The site on the methyltransferase domain-containing protein from Pseudomonadota posed a problem of mixed chemistry. Nonpolar groups lay among charged side chains and exposed loop backbone, so a binder had to cover greasy surface while finding partners for the polar atoms it took away from water.

Target sequence: MDPRTFWEETYEKQSPQTSGKPSAVLERFVAGRPVGRALELGCGKGDDAVWLAKGGWQVTAVDISETALGYARANALRNDVQDNIVFEAHDLGASLPDGMFDLVTAQFLQSPLEFARDTVLNRASQQVSPKGLLLITTHGSRPSWSWASEDMVFPTPEQALDALGLDMSQWKTVTVDNFERMATGPKGEKGSVIDTVIALERI

Starting minibinder, 72 residues in three helices: MTIEEEALAEGEELKKIAEENGLKVDSSGLDLYFDQMMHRLMEKLGVDVTRSTADRVREAFFKILRDKIPDP

Co-folded model of the target and the binder:
């Protein structure tokens, strides 16, 4: 059984339903930017890709799971944006889509199986066009309803940036910081969570 | 099956996948997976658990995977 099969089984256990809402960070940092081509790494069920396409972006959306991409294609169809999104299956450790993009984004890209996430993100950063945006969001806190360990450690925004190994002479910092937002848990719990955001503009 | 039995079965499956592919397990990703799994299983089985029970299940779950978690 390979990592693709693990994710296939994981998505098969899930409802095809989605929130229908984009990631808050995506709205915050992408709304108002000139539209162009976007690459989304780990698109899941497609809520972010659909939001981008509604905003006029030409989207390439990637996930390892064909089951997730099936849900995402149905999502795009329901929202009448299917003609503005290309969905591609990639094991990101082995391949990336071709092309250059005005936005490259990864929203909570993670796995229990080790993959070279920071190396993948470094490699994908080379596909950001001049003046384009690299936007990476990771968890910065454990919400109160989480069953994760209370001792879970979250890198600082600066540690997360350093781990990417980028040549910072080629990037203008838009933000590298933690951002607080209100979130709702699976049983309607309300609480504040922190998103760690790396937003860099290619010089 | 109980929530513990279901959770540990998923841990054994993940361990098998890591072994078959020569992969380690990422500790932070495992914690996030455990969280998502427990919420999914509680809904599937129609049960809640105490924090004490969840902590015990988490310890057992991580024990299954301990030899696949890289040293710091």
């Amino acid at each position: 059984m390979d990592p693709r099969t693990f994710w296939e089984e994981t998505y098969e256990k899930q409802s095809p339903q989605t929130s229908g809402k984009p990631s808050a960070v995506l709205e915050r940092f992408v709304a108002g930017r000139p539209v162009g081509r976007a690459l989304e790494l780990g698109c899941g069920k497609g809520d972010d890709a659909v939001w981008l396409a509604k905003g006029g972006w030409q989207v390439t959306a990637v996930d390892i799971s064909e089951t997730a991409l099936g849900y995402a294609r149905a999502n795009a169809l329901r929202n009448d944006v299917q003609d503005n999104i290309v969905f591609e299956a990639h094991d990101l450790g082995a391949s990336l889509p071709d092309g250059m993009f005005d936005l490259v984004t990864a929203q909570f890209l993670q796995s229990p199986l080790e993959f070279a996430r920071d190396t993948v993100l470094n490699r994908a950063s080379q596909q950001v066009s001049p003046k384009g945006l690299l936007l990476i969001t990771t968890h910065g806190s454990r919400p109160s309803w989480s069953w994760a360990s209370e001792d879970m450690v979250f890198p600082t925004p600066e540690q997360a940036l350093d781990a990417l190994g980028l040549d910072m002479s080629q990037w203008k910092t838009v933000t590298v910081d933690n951002f607080e937002r209100m979130a709702t848990g699976p049983k309607g719990e309300k609480g504040s969570v922190i998103d760690t955001v790396i937003a860099l503009e290619r010089i | 099956m109980t929530i513990e039995e279901e959770a540990l079965a998923e841990g054994e499956e993940l361990k098998k996948i890591a072994e078959e592919n020569g992969l380690k397990v990422d500790s932070s990703g495992l914690d996030l997976y455990f969280d998502q799994m427990m919420h999914r299983l509680m809904e599937k089985l129609g049960v809640d658990v105490t924090r004490s029970t969840a902590d015990r299940v988490r310890e057992a779950f991580f024990k299954i995977l301990r030899d696949k978690i890289p040293d710091p």

All structures were modelled and all effects on binding were computed from them, with nothing measured. Each design was made from the best one so far, called the parent, and swaps always refer to binder residues.

The first design was D35N/R51A. D35, in helix 2, lay against target S146 and hydrogen-bonded to the W147 backbone. R51, in helix 3, rested on target W147 and bonded to the backbone of S144 and S146. The predicted effect on binding was strongly unfavorable. N35 kept the aspartate's contacts and added a bond to target S146, whereas A51 made no lasting contact. The lost arginine was the likelier cause, although neither swap was tried alone.

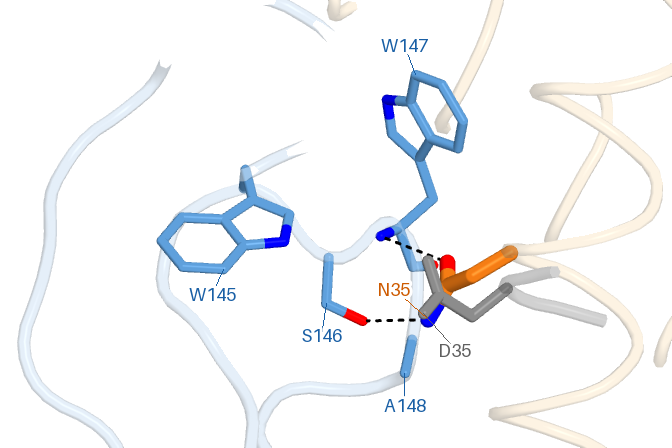
D35N beside target W145, S146, W147 and A148, with the old side chain gray, the new one orange and the target's residues blue. Throughout, dashed lines are the polar contacts of just the one model drawn; the description keeps to bonds found in a majority of the models.

D31P/Y33L/V49L/R51F changed two helix 2 residues, D31 against target A148, S149 and M152, and Y33 against target F6 and P112. It also replaced loop residue V49 and R51, both on target W147. Predicted affinity fell steeply. The binder could not be placed reliably, leaving no contacts to interpret. A proline within the helix and the loss of arginine's hydrogen bonds were both plausible liabilities.

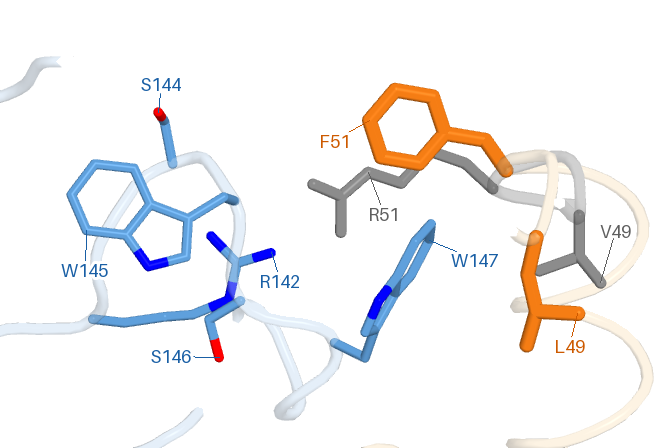
R51F and V49L laid onto the parent's pose, near target R142 and S144 to W147.

D26N/S28M/L30P/L32F covered the first loop and the start of helix 2. D26 paired its backbone with that of target P112, L30 grazed the same proline, S28 grazed target M152 and V153, and L32 sat against target Q110, H139 and M152. Under these swaps, computed affinity moved sharply downward. M28 and F32 both reached target F154 and most contacts survived, so the contacts did not explain the drop. P30 may have strained the helix.

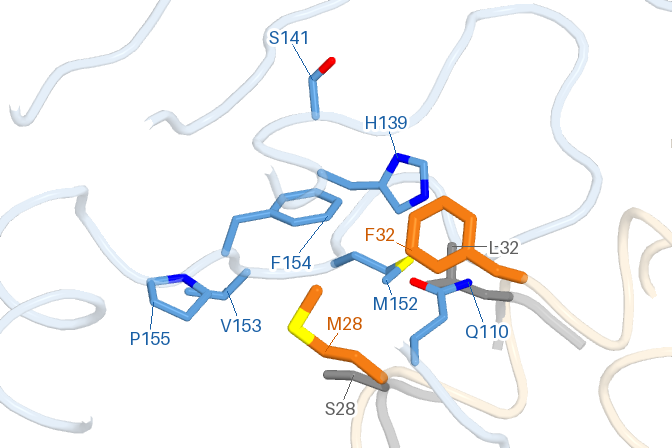
L32F and S28M among target Q110, H139, M152 and F154.

In N21S/M42I, the original N21 of helix 1 bonded to the backbone of target M1 and touched D2, while M42 of helix 2 lay on target W147. With the pair installed, the design was predicted to be a superior binder, and it became the parent. S21 only brushed the target's N-terminus, and I42 stayed on the tryptophan. The contacts offered no clear reason for the gain, though the less flexible isoleucine may have been cheaper to hold in place.

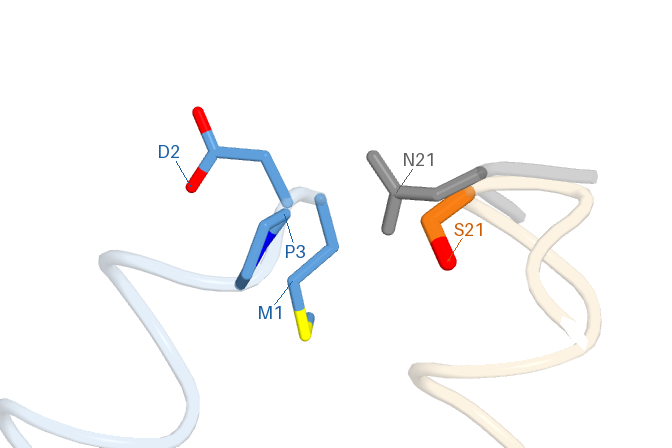
N21S next to target M1, D2 and P3.

Next came D26F/D35S, replacing one aspartate that paired with the backbone of target P112 and another that bonded to target S146 and the W147 backbone. It hurt predicted binding. Those bonds all persisted, F26 gained target E114 and F115, and S35 gained target W147 and A148. The added contact left the loss unexplained.

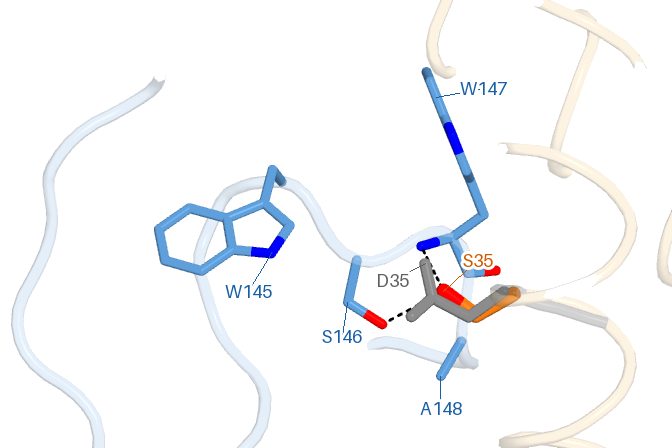
D35S against target W145 to A148.

L30F/D35M enlarged the leucine at the edge of target P112 and the aspartate facing target S146 and W147. The computed verdict was strongly unfavorable, and no dependable binding arrangement emerged. Methionine could not have reproduced the aspartate's hydrogen bonds, and either larger side chain may have crowded helix 2 away from the target.

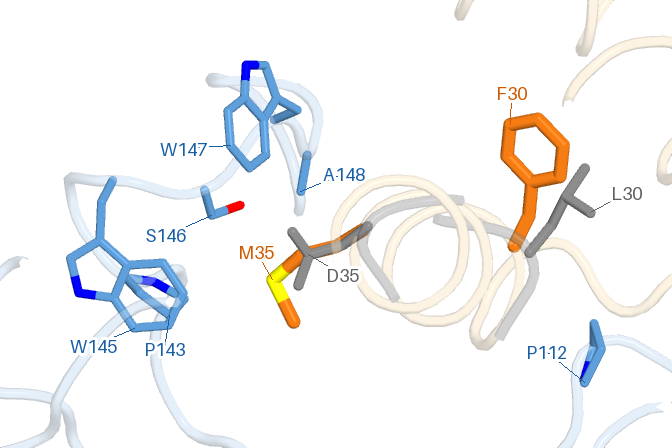
D35M and L30F with target P112, P143 and W145 to A148.

E20W/L30F combined the same leucine swap with a change in helix 1, where E20 leaned on target M1. Predicted affinity went far down. W20 still lay on that methionine and F30 hardly reached target P112, while binder R51 lost its bond to the backbone of target S144. Neither ring found a new partner, suggesting bulk with no compensating benefit.

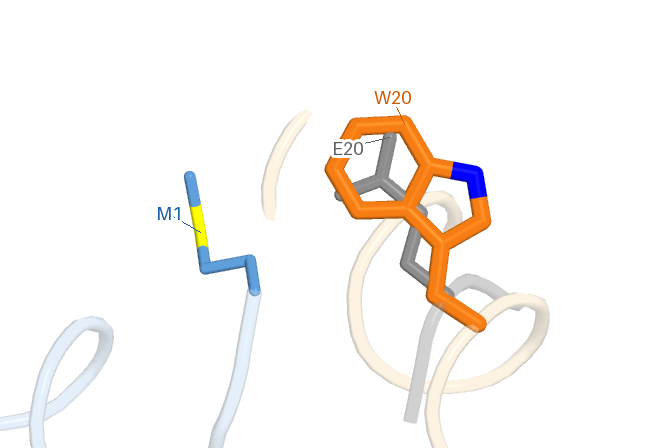
E20W beside target M1.

V25N/R51Q altered a loop valine that skimmed target P112 to E114, along with the arginine bonded to the backbone of target S144 and S146. Modelled affinity moved steeply downward. N25 had no stable partner, and Q51 kept its contact with target W147 but lost both backbone bonds. Glutamine was probably too short to replace arginine, even though it removed a positive charge near target R142.

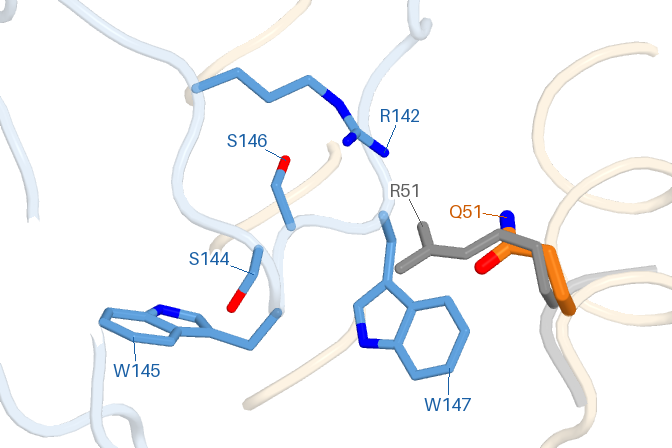
R51Q facing target R142 and S144 to W147.

M38L/R40F changed helix 2, where M38 lay on target W147 and R40 lay against the like-charged target K13. The design was predicted to be a roughly equivalent binder, and the parent was kept. L38 and F40 retained the same partners. Binder H39 gained a bond to target W147 while binder D35 lost one to target S146, so small gains and losses may have cancelled.

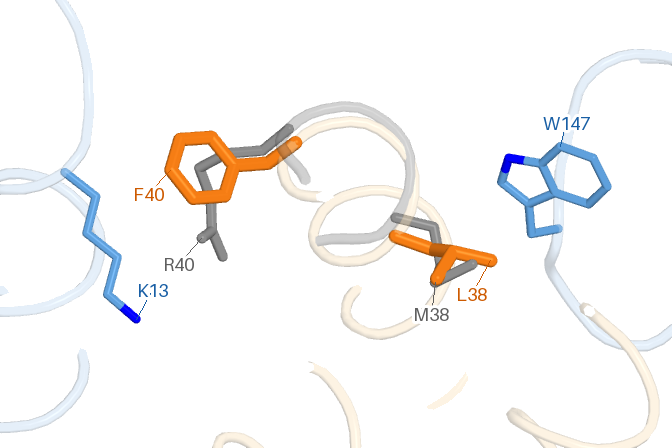
R40F and M38L with target K13 and W147.

I17R/E20H concerned helix 1, where I17 covered target M1 and F6 and E20 also touched M1. It badly hurt predicted binding. Both new residues kept those contacts and R17 formed a salt bridge with target E9, but binder L14 came off target P112. An exposed ion pair may have been poor compensation for disturbing a nonpolar cluster.

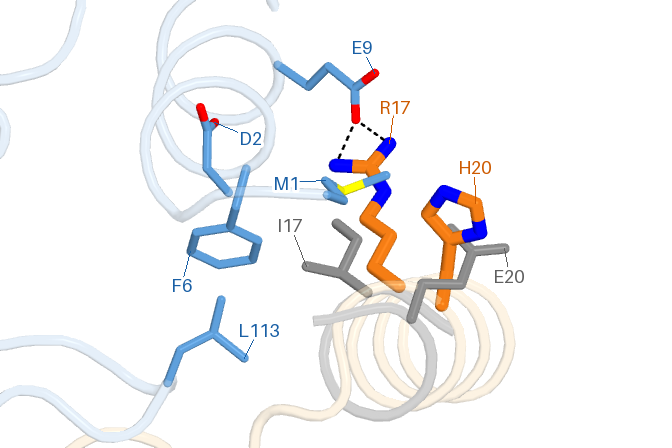
I17R and E20H near target M1, F6, E9 and L113.

G29I/H39D replaced two helix 2 residues. G29 lay lightly against target Q110 to P112, and H39 touched target W145, W147 and P186 and bonded to the W145 backbone. The prediction was strongly unfavorable. I29 pressed on all three of the glycine's neighbors, and D39 bonded to target W147 while keeping P186. Binder L14, D31 and L32 each lost a contact, as though the branched isoleucine had wedged the surfaces apart.

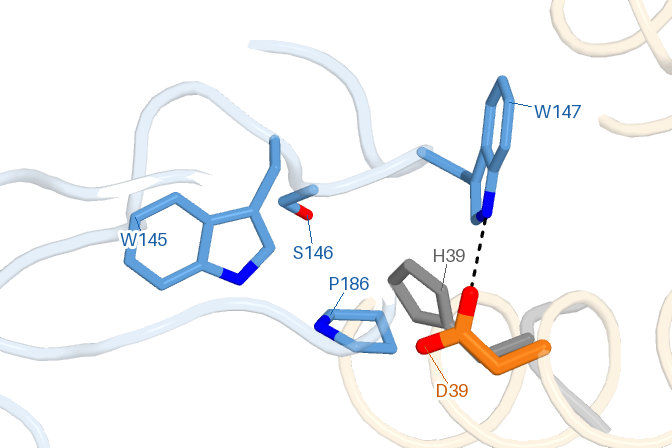
H39D among target W145, S146, W147 and P186.

L23S/F34L shrank a loop leucine lying on target P3 and L113 and a helix 2 phenylalanine lying on target W147. Expected affinity dropped a long way. L34 still met the tryptophan, but S23 only grazed target L113, and binder L14, D31 and R51 also lost contacts. Removing nonpolar surface in two separate patches probably loosened the whole fit.

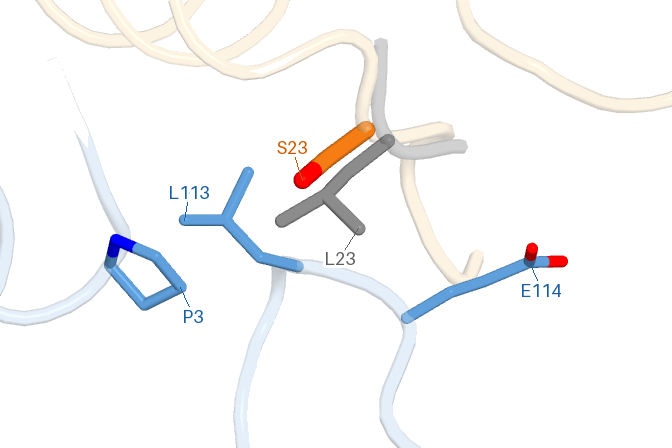
L23S near target P3, L113 and E114.

G29S/L32I/D35S/H39D ran along helix 2. G29 skimmed target Q110 to P112, L32 met target Q110, H139 and M152, and D35 and H39 bonded to the target's W145 to W147 stretch. Under these swaps, predicted affinity moved upward, and the design became the parent. S29 hydrogen-bonded to target Q110 and the S111 backbone, while I32 kept target H139 and M152. S35 preserved the aspartate's bonds and settled against target W147 and A148, D39 bonded to target W147, and binder R51 gained the backbone of target W145.

D35S and H39D had each appeared in a losing design, so their value may have depended on the accompanying swaps. Serine plausibly suited a narrow polar space at position 29 that isoleucine had overfilled, but no single swap could be credited.

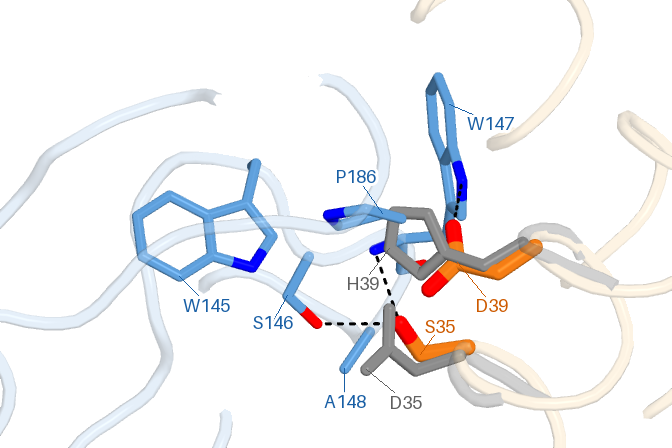
D35S and H39D alongside target W145 to A148 and P186.

I32H/P70N exchanged the isoleucine on target H139 and M152 and a proline in the binder's tail that had no lasting partner. It hurt modelled binding. N70 bonded to target E114, but H32 traded target M152 for Q110, and binder S29 lost its bond to that glutamine. The polar ring may have unsettled the start of helix 2, where L30 also lost its hold on target P112.

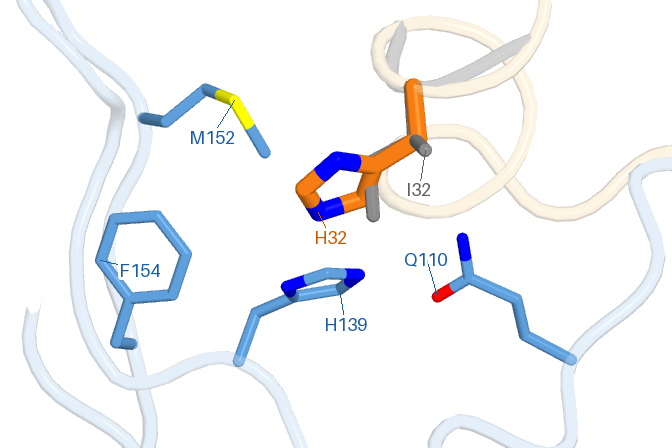
I32H among target Q110, H139, M152 and F154.

In E10V/K24Q, the original E10 of helix 1 formed a salt bridge with target K13, and loop residue K24 lay against target E114 with their backbones paired. The predicted effect was about neutral, and the parent stayed. V10 scarcely reached the lysine, Q24 kept the backbone bond, and binder Y33 gained a bond to target T10. Binder R40 also left target K13, so reduced repulsion may have helped offset the lost salt bridge.

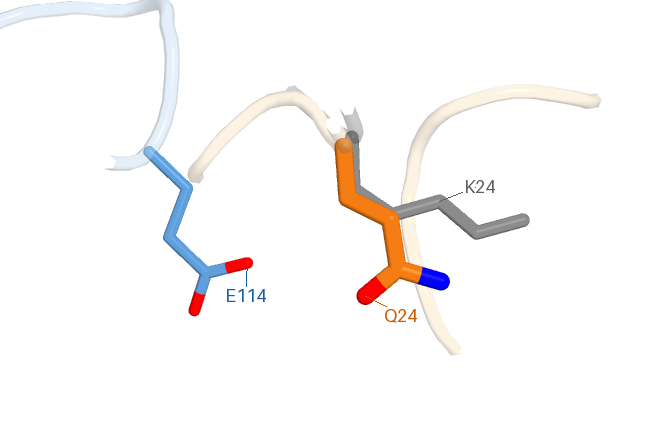
K24Q beside target E114.

E13R/D26P/D31N/M38L changed a helix 1 glutamate near the like-charged target E9, the aspartate paired with target P112, the aspartate on target A148, S149 and M152, and the methionine on target W147. Predicted affinity stayed about the same, and the swaps were not kept. R13 formed a salt bridge with target E9 and bonded to T10 and the F6 backbone, but approached target K13. N31 and L38 kept most of the old contacts. P26, lacking an amide hydrogen, lost the backbone pairing, and binder S29 lost its bond to target Q110, which perhaps offset the gains.

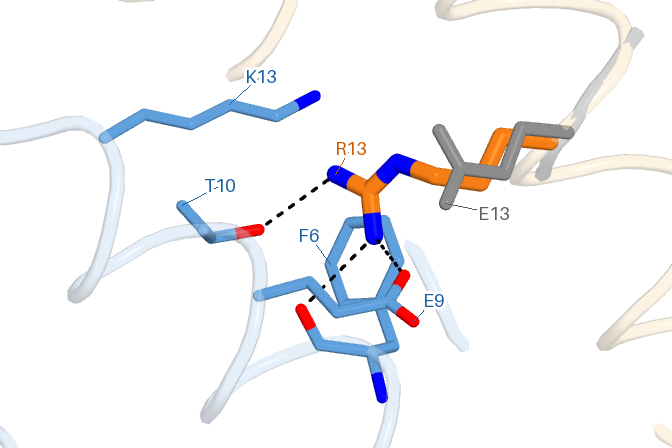
E13R facing target F6, E9, T10 and K13.

K24Y/L30F put rings in place of the lysine on target E114 and the leucine that, in this parent, rested on target P112. Computed affinity moved far downward. Y24 kept only the backbone bond, F30 had no steady partner, and binder S29, R51 and R58 each lost a contact. Every design containing L30F had fared much worse, which suggested a poor fit for the ring, although that swap was never isolated.

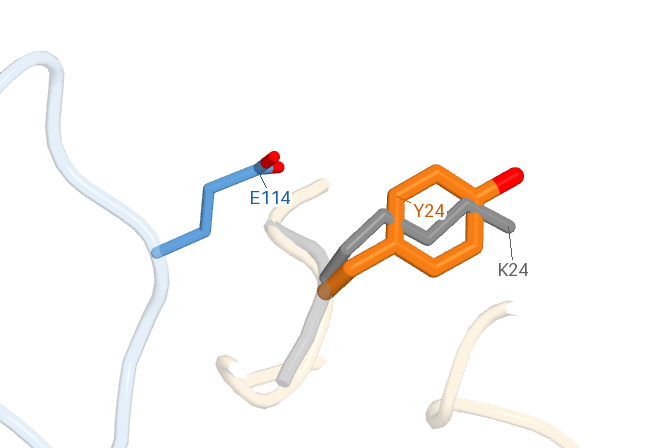
K24Y next to target E114.

The best design overall carried N21S/M42I and G29S/L32I/D35S/H39D. It was predicted to bind far better than the start, and its interface was modelled with confidence.

Final sequence: MTIEEEALAEGEELKKIAEESGLKVDSSSLDIYFSQMMDRLIEKLGVDVTRSTADRVREAFFKILRDKIPDP

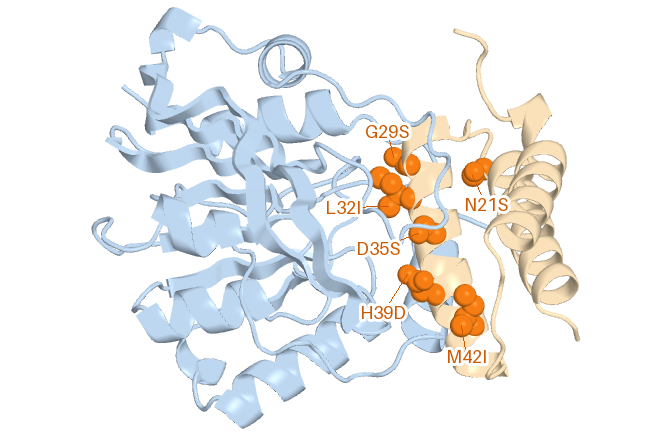
The final complex, with the target pale blue, the binder pale orange and the side chains that differ from the start as orange spheres.

The predictions favored a binder that surrounded target W147 with nonpolar side chains at positions 34, 38, 42 and 54, and met the polar groups of that loop with D31, S35, D39, R51 and R58. Arginine at 51 appeared especially valuable, since every design without it fell sharply. At the start of helix 2, they favored a small hydrogen-bonding residue at 29, leucine at 30 and an aliphatic residue at 32. Binder L14, I17, L23 and Y33 covered the nonpolar patch of target M1, P3, F6, P112 and L113, with backbone pairing at binder positions 24 and 26 alongside.

Because the swaps came in groups, the liabilities remained inferences: bulk at 29, proline or a ring at 30, a ring at 32, a long nonpolar chain at 35, and charge or polarity at 17 or 23. Designs that changed the charges at binder positions 10, 13 and 40 made little predicted difference, and extra contacts alone were no guarantee of better predicted binding.